# Minibinder variants against a PIN domain-containing protein

The binder covers a largely helical surface of a PIN domain-containing protein from Sphingomonadales. Aromatic and aliphatic side chains share this surface with arginines, lysines and several loop residues.

Target sequence: MKLLLDTHVVLWWLRDDPRLGPRSRAMIAGGNNEILVSIATPWEVAIKYRIGKLDESSMAVLDAIGSAGMSVIDIRRPHLEALEKLPKGHGDPFDHFILAQAGAEAATLMTGDRQMAAYGIPCIGIS

Starting minibinder, 64 residues: QPEHPDELTPEELFAALYAHGRDWYGDRFADLFDRLLRERGEENAPPEILASRAMEALAILASQ

In silico complex, binder last:
Amino acid sequence: MKLLLDTHVVLWWLRDDPRLGPRSRAMIAGGNNEILVSIATPWEVAIKYRIGKLDESSMAVLDAIGSAGMSVIDIRRPHLEALEKLPKGHGDPFDHFILAQAGAEAATLMTGDRQMAAYGIPCIGIS
Amino acid sequence: QPEHPDELTPEELFAALYAHGRDWYGDRFADLFDRLLRERGEENAPPEILASRAMEALAILASQ
């Protein structure tokens, strides 16, 4: 299947963080799924790193993405069309955009955020 | 210039990021975006720079 990882999942992967559980890690590493990461993730990381809100550089995140065989997806017109139709739910514009990309790419979103799962886009947890 | 019909030009990317920031944060986004440009003398910058500042404003506000 196509799995689109939200920013937290990417960071937990990088950090070897136990919040990303063994089932999710096996799905990412197992070679049977196409693993996608939004370009918005390394962009958000770069800005947050520069302003002191995040300890990881965008280069470290991009290196981890490449080493794991993940694909970075750009922002494209169908993603913006999906964003315009997506109900505004709550607070984080990056997560909202990544959700729109998941819908447009017919991908399953991997996220620990139950509020993102409420939008009717196929989601999988982080266990 | 985009090489694929689904790719965004820098102008389209900036417009999308700015509209998204205005939608989520309203005047807070616009004010922060303008301040970031003024601090750097970027009021007439090309759209690639404007897109970067729009993303920066989004990331700052989202981190609060």

Every structure and binding outcome here is a computational prediction, and none is measured. Each variant is made from the template, the best design so far, and compared with it. The first template is the starting design, which the prediction cannot place reliably on the target.

## 1. D6T and D23E

Binder D6, in the N-terminal loop, becomes threonine, and D23, in helix 1, becomes glutamate. Neither has assignable contacts in the template. Together, the replacements push predicted binding downward.

The variant also lacks a reliable placement, so contacts cannot explain the decline. The template stays.

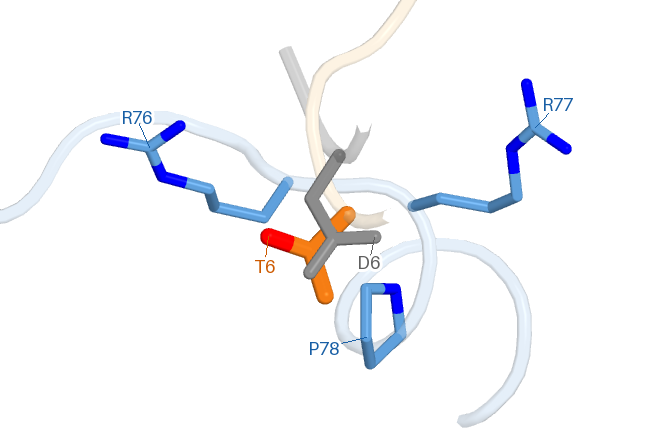
D6T beside target R76, R77 and P78, with the old side chain in gray, the new one in orange and target residues in blue. These views use one predicted model apiece and draw its polar contacts as dashes; the text goes by what most predictions agree on, which may be fewer bonds.

## 2. E7S

Binder loop residue E7, which has no defined partner, becomes a small, neutral serine. With E7S in place, the binder roughly matches the template in predicted binding.

S7 only grazes target R77, apparently too little to matter. The replacement is not kept.

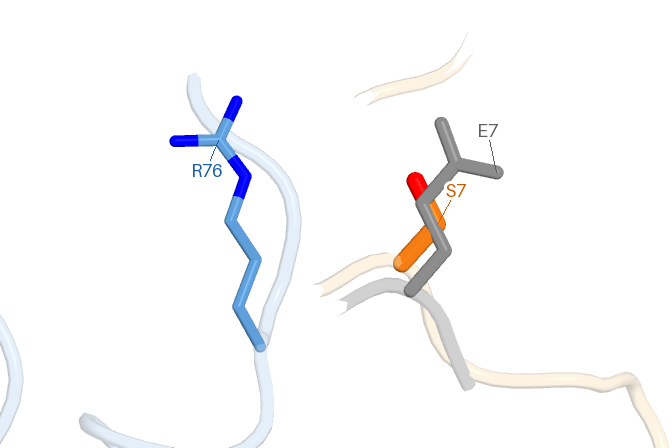
E7S shown with target R76.

## 3. E12A and L13R

In binder helix 1, E12 loses its charge and L13 gains one. Their original contacts are unknown. The predicted binding call for the pair is weakened relative to the template.

No dependable binding arrangement emerges, and the effects of the two replacements cannot be separated. Both are dropped.

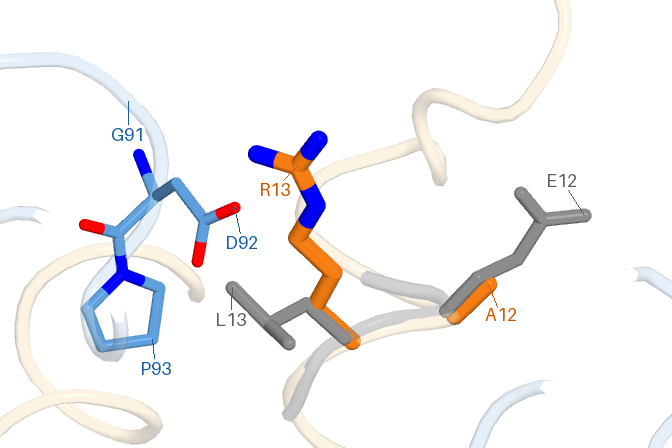
E12A and L13R with target G91, D92 and P93, the old binder laid onto the new pose.

## 4. E56T and L58F

In binder helix 3, E56 becomes threonine and L58 becomes phenylalanine, again with no established contacts to start from. The pair likely makes a looser binder than the template, by prediction.

The placement remains uncertain and offers no structural explanation. The starting design is still the template.

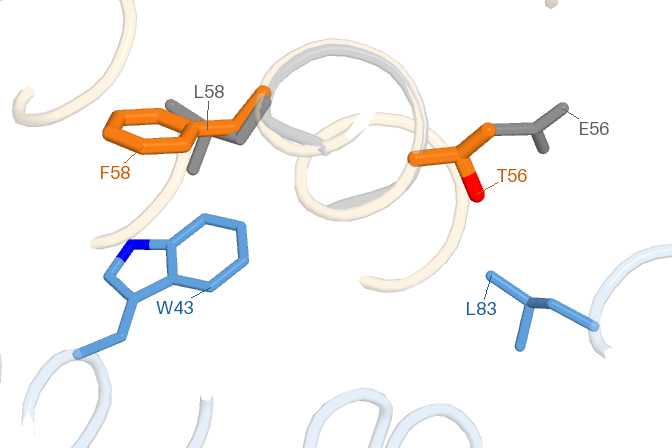
E56T and L58F with target W43 and L83, the old binder laid onto the new pose.

## 5. M55W

Binder M55, a flexible helix 3 residue with no assignable partners, becomes tryptophan. The binder with M55W is a far stronger predicted hit than the template.

The complex now has a well-defined arrangement, with W55 nestled against target A40, W43, I75, F94 and F97. The broad, rigid indole probably fills this hydrophobic pocket well enough to anchor the whole binder. This variant becomes the template.

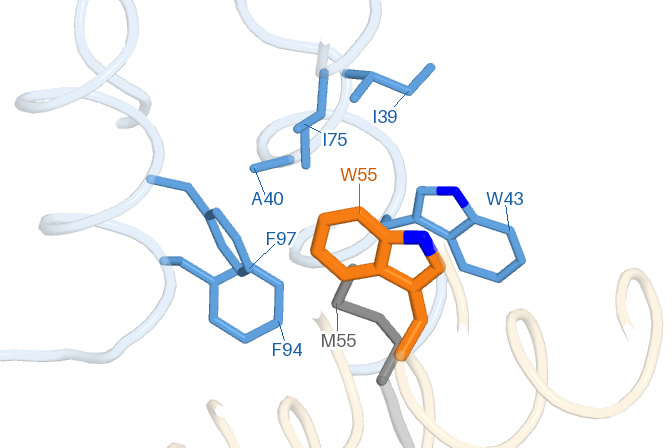
M55W among target I39, A40, W43, I75, F94 and F97.

## 6. L8N and W24L

Binder loop residue L8, which lies against target I75, R76, R77 and L80, becomes asparagine. W24 in helix 1, which covers target G91, D92, P93 and H96, becomes leucine. These replacements push predicted binding sharply downward.

The binder no longer settles in a reliable position. Asparagine makes a nonpolar contact polar, while leucine removes a flat ring from the target loop. Either or both could be responsible, and neither is kept.

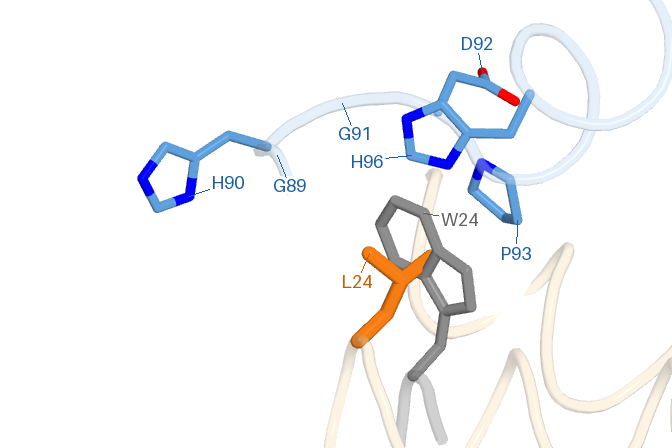
W24L beside target G89, H90, G91, D92, P93 and H96.

## 7. I60N

Binder I60, in helix 3, rests on target I51 and is replaced by asparagine. With I60N in place, the binder is predicted to underperform the template by a wide margin.

Confidence in the placement is lost. A polar amide is probably a poor partner for isoleucine, and asparagine may also destabilize the helix. I60 stays.

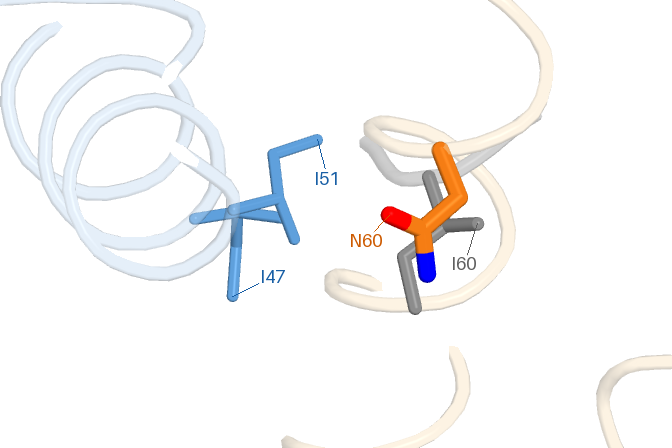
I60N near target I47 and I51.

## 8. E12P

Binder E12, in helix 1, forms a salt bridge with target R77 and is replaced by proline. The computed binding call for E12P is greatly weakened relative to the template.

P12 merely brushes target L80. The bridge to R77 is gone, as is the one between binder D6 and target R76. Lost charge pairing is a plausible cause, and proline may also distort the start of the helix. The template is unchanged.

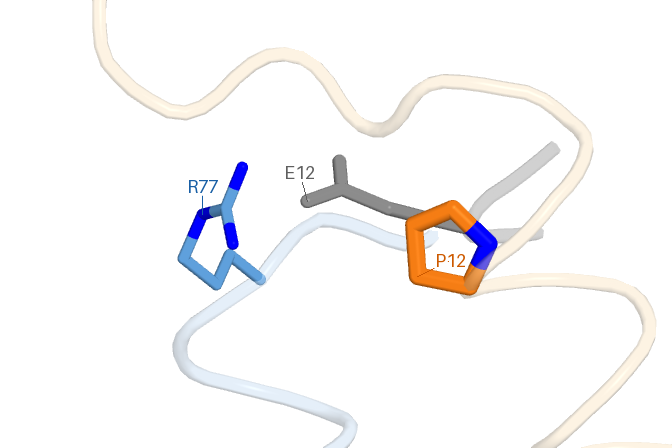
E12P beside target R77.

## 9. W55Q

Binder W55, seated among target A40, W43, I75, F94 and F97, becomes glutamine. W55Q is predicted to make a far looser binder than the template.

As with methionine here, no reliable placement is found. Since both a nonpolar and a polar flexible side chain fall short, the pocket appears to need bulk and shape as well as hydrophobicity. W55 is retained.

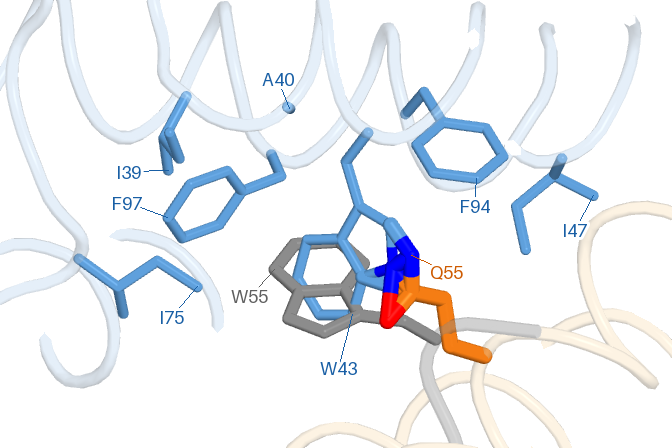
W55Q among target I39, A40, W43, I47, I75, F94 and F97.

## 10. A16M

Binder A16, in helix 1, sits against target L80 and is replaced by the longer methionine. The binder with A16M is a much weaker predicted hit than the template.

Its position on the target becomes uncertain. Although methionine suits a leucine neighbour chemically, the helix probably lies too close to leave room for it. Alanine stays.

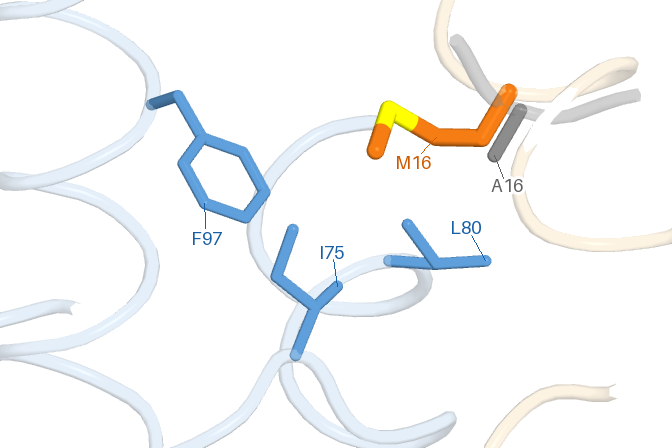
A16M near target I75, L80 and F97.

## 11. D6I

Binder loop residue D6 contacts target R76 and P78, forms a salt bridge with R76, and shares a backbone-to-backbone hydrogen bond with R77. It becomes isoleucine. D6I pushes modelled binding steeply downward.

The variant has no trustworthy placement. Isoleucine cannot pair with arginine, and its branching may disturb the loop backbone. The earlier threonine is also neutral and branched, though it came with another replacement. D6 is kept.

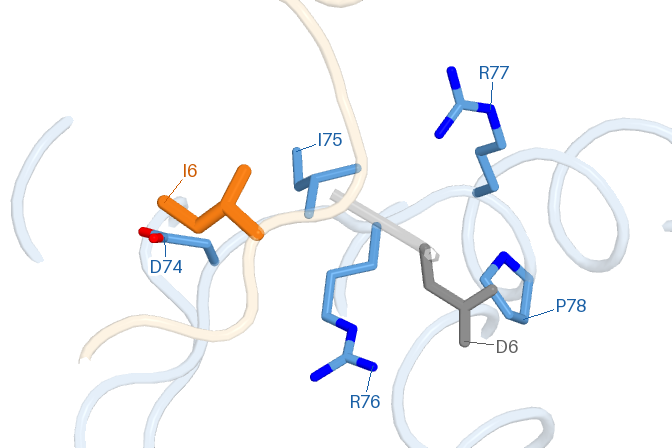
D6I with target D74, I75, R76, R77 and P78, the variant laid onto the earlier design's pose.

## 12. E56P

Binder E56, in helix 3, leans on target I47 and forms a salt bridge with target R50. It becomes proline. With E56P in place, the binder falls far short of the template in predicted binding.

P56 still touches I47, but the R50 bridge disappears, along with the one from binder D6 to target R76. Besides removing the charge, proline may bend the helix right beside W55. The replacement is discarded.

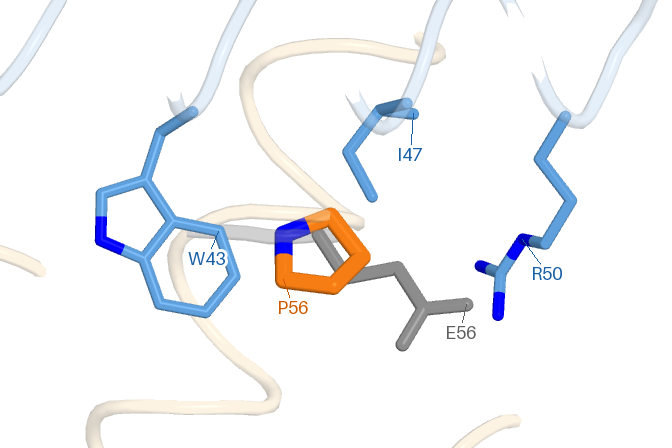
E56P beside target W43, I47 and R50.

## 13. A62S

Binder A62, near the end of helix 3, touches target F94 and is replaced by serine. The predicted binding call for A62S is improved relative to the template.

S62 keeps the F94 contact, reaches target P93 and forms a hydrogen bond to target K48. The hydroxyl probably helps by giving the lysine a polar partner while adding little bulk. This variant becomes the template.

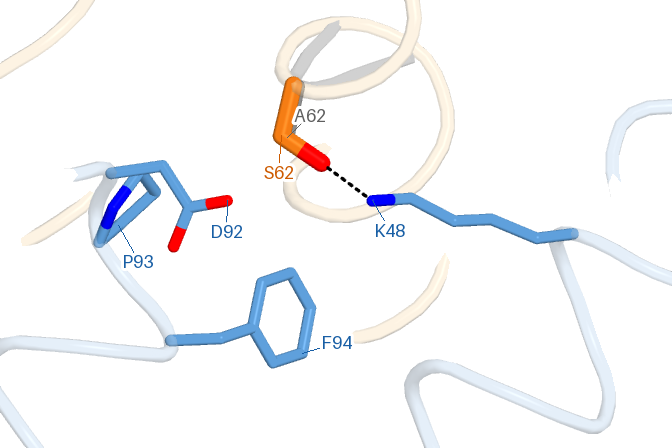
A62S among target K48, D92, P93 and F94.

## 14. S52A and L58M

In binder helix 3, S52 lies against target W43 and becomes alanine. L58 lies against target P93 and F94 and becomes methionine. Together they are expected to make a tighter binder than the template.

Both positions keep their partners. Elsewhere, binder L13 gains contact with target I75, while binder S62 moves off P93 and F94. Alanine may favor the helix and suit the aromatic neighbour, and methionine may fit more flexibly, but neither is tested alone. Both enter the template.

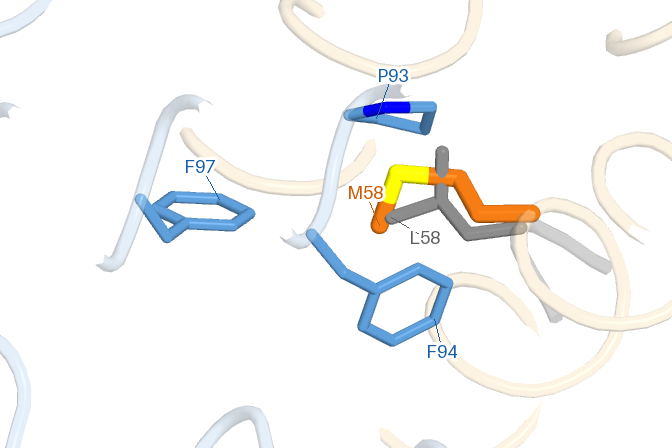
L58M beside target P93, F94 and F97.

## 15. E7T and H20E

Binder loop residue E7, whose backbone hydrogen-bonds to target R77, becomes threonine. H20 in helix 1 becomes glutamate; the histidine contacts target L83, P93 and F97 and hydrogen-bonds to the P93 backbone. The binder with both replacements is a predicted hit comparable to the template.

T7 preserves the backbone bond, consistent with the earlier tolerance of serine. E20 keeps L83 and F97 but trades P93 for packing and a hydrogen bond with target H96. Binder W24 also reaches target K88 and H90. Gains and losses may cancel, and the template stays.

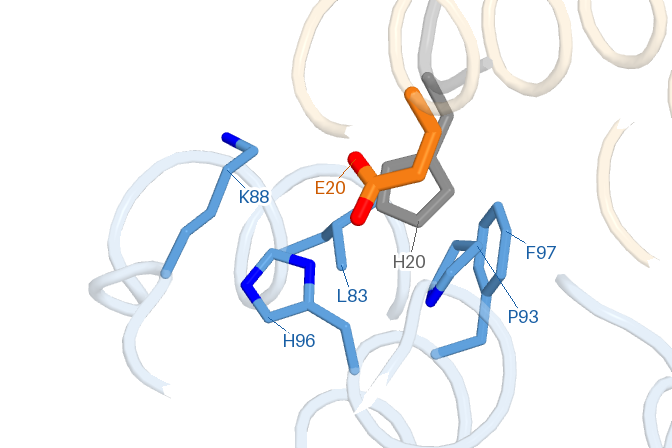
H20E among target L83, K88, P93, H96 and F97.

## 16. D23W

Binder D23, in helix 1, makes only glancing contact with target K88 and is replaced by tryptophan. D23W leaves predicted binding essentially where it was.

W23 lies against target K88 and H96, and both W23 and binder W24 make backbone hydrogen bonds with K88. Binder H20 adds contact with target H96, and binder M58 with target F97. The extra contacts do not explain the flat result, though this edge may be too exposed to reward them. D23W is not kept.

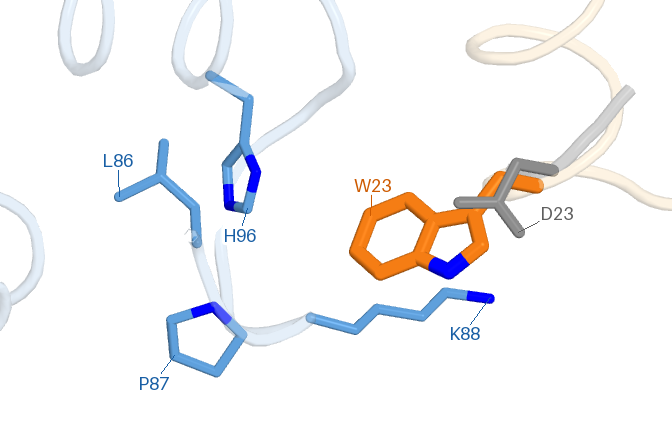
D23W near target L86, P87, K88 and H96.

## The best design

The best design carries S52A, M55W, L58M and A62S. It has a confidently modelled interface and far better predicted binding than the start.

Final sequence: QPEHPDELTPEELFAALYAHGRDWYGDRFADLFDRLLRERGEENAPPEILAARAWEAMAILSSQ

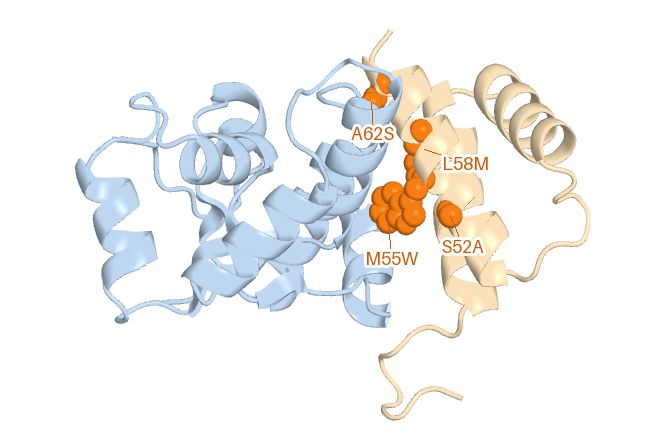
The final complex, with the target in pale blue, the binder in pale orange and side chains that differ from the start as orange spheres.

## What this target wants from a binder

Above all, the predictions favor tryptophan at binder position 55, in the pocket formed by target A40, W43, I75, F94 and F97. Nonpolar helix 3 residues surround it: binder I60 meets target I51, and binder A52 and M58, supported only as a pair, meet target W43 and the P93–F94 segment.

On the other side of the interface, the predictions favor a small residue at binder position 16, against target L80. Binder L8 and W24 supply broad packing, and at least one of them appears important.

At the rim, the favored side chains are polar: binder E12 pairs with target R77, binder E56 with target R50, and binder S62 with target K48. Aspartate is preferred at binder position 6, beside target R76, although that salt bridge is absent from the final model. Binder position 7 bonds through its backbone and seems tolerant.

The predictions argue against proline at binder positions 12 and 56, extra bulk at 16, isoleucine at 6, and polar amides at 55 and 60. Adding contacts around target K88 and H96 brings no clear computed gain.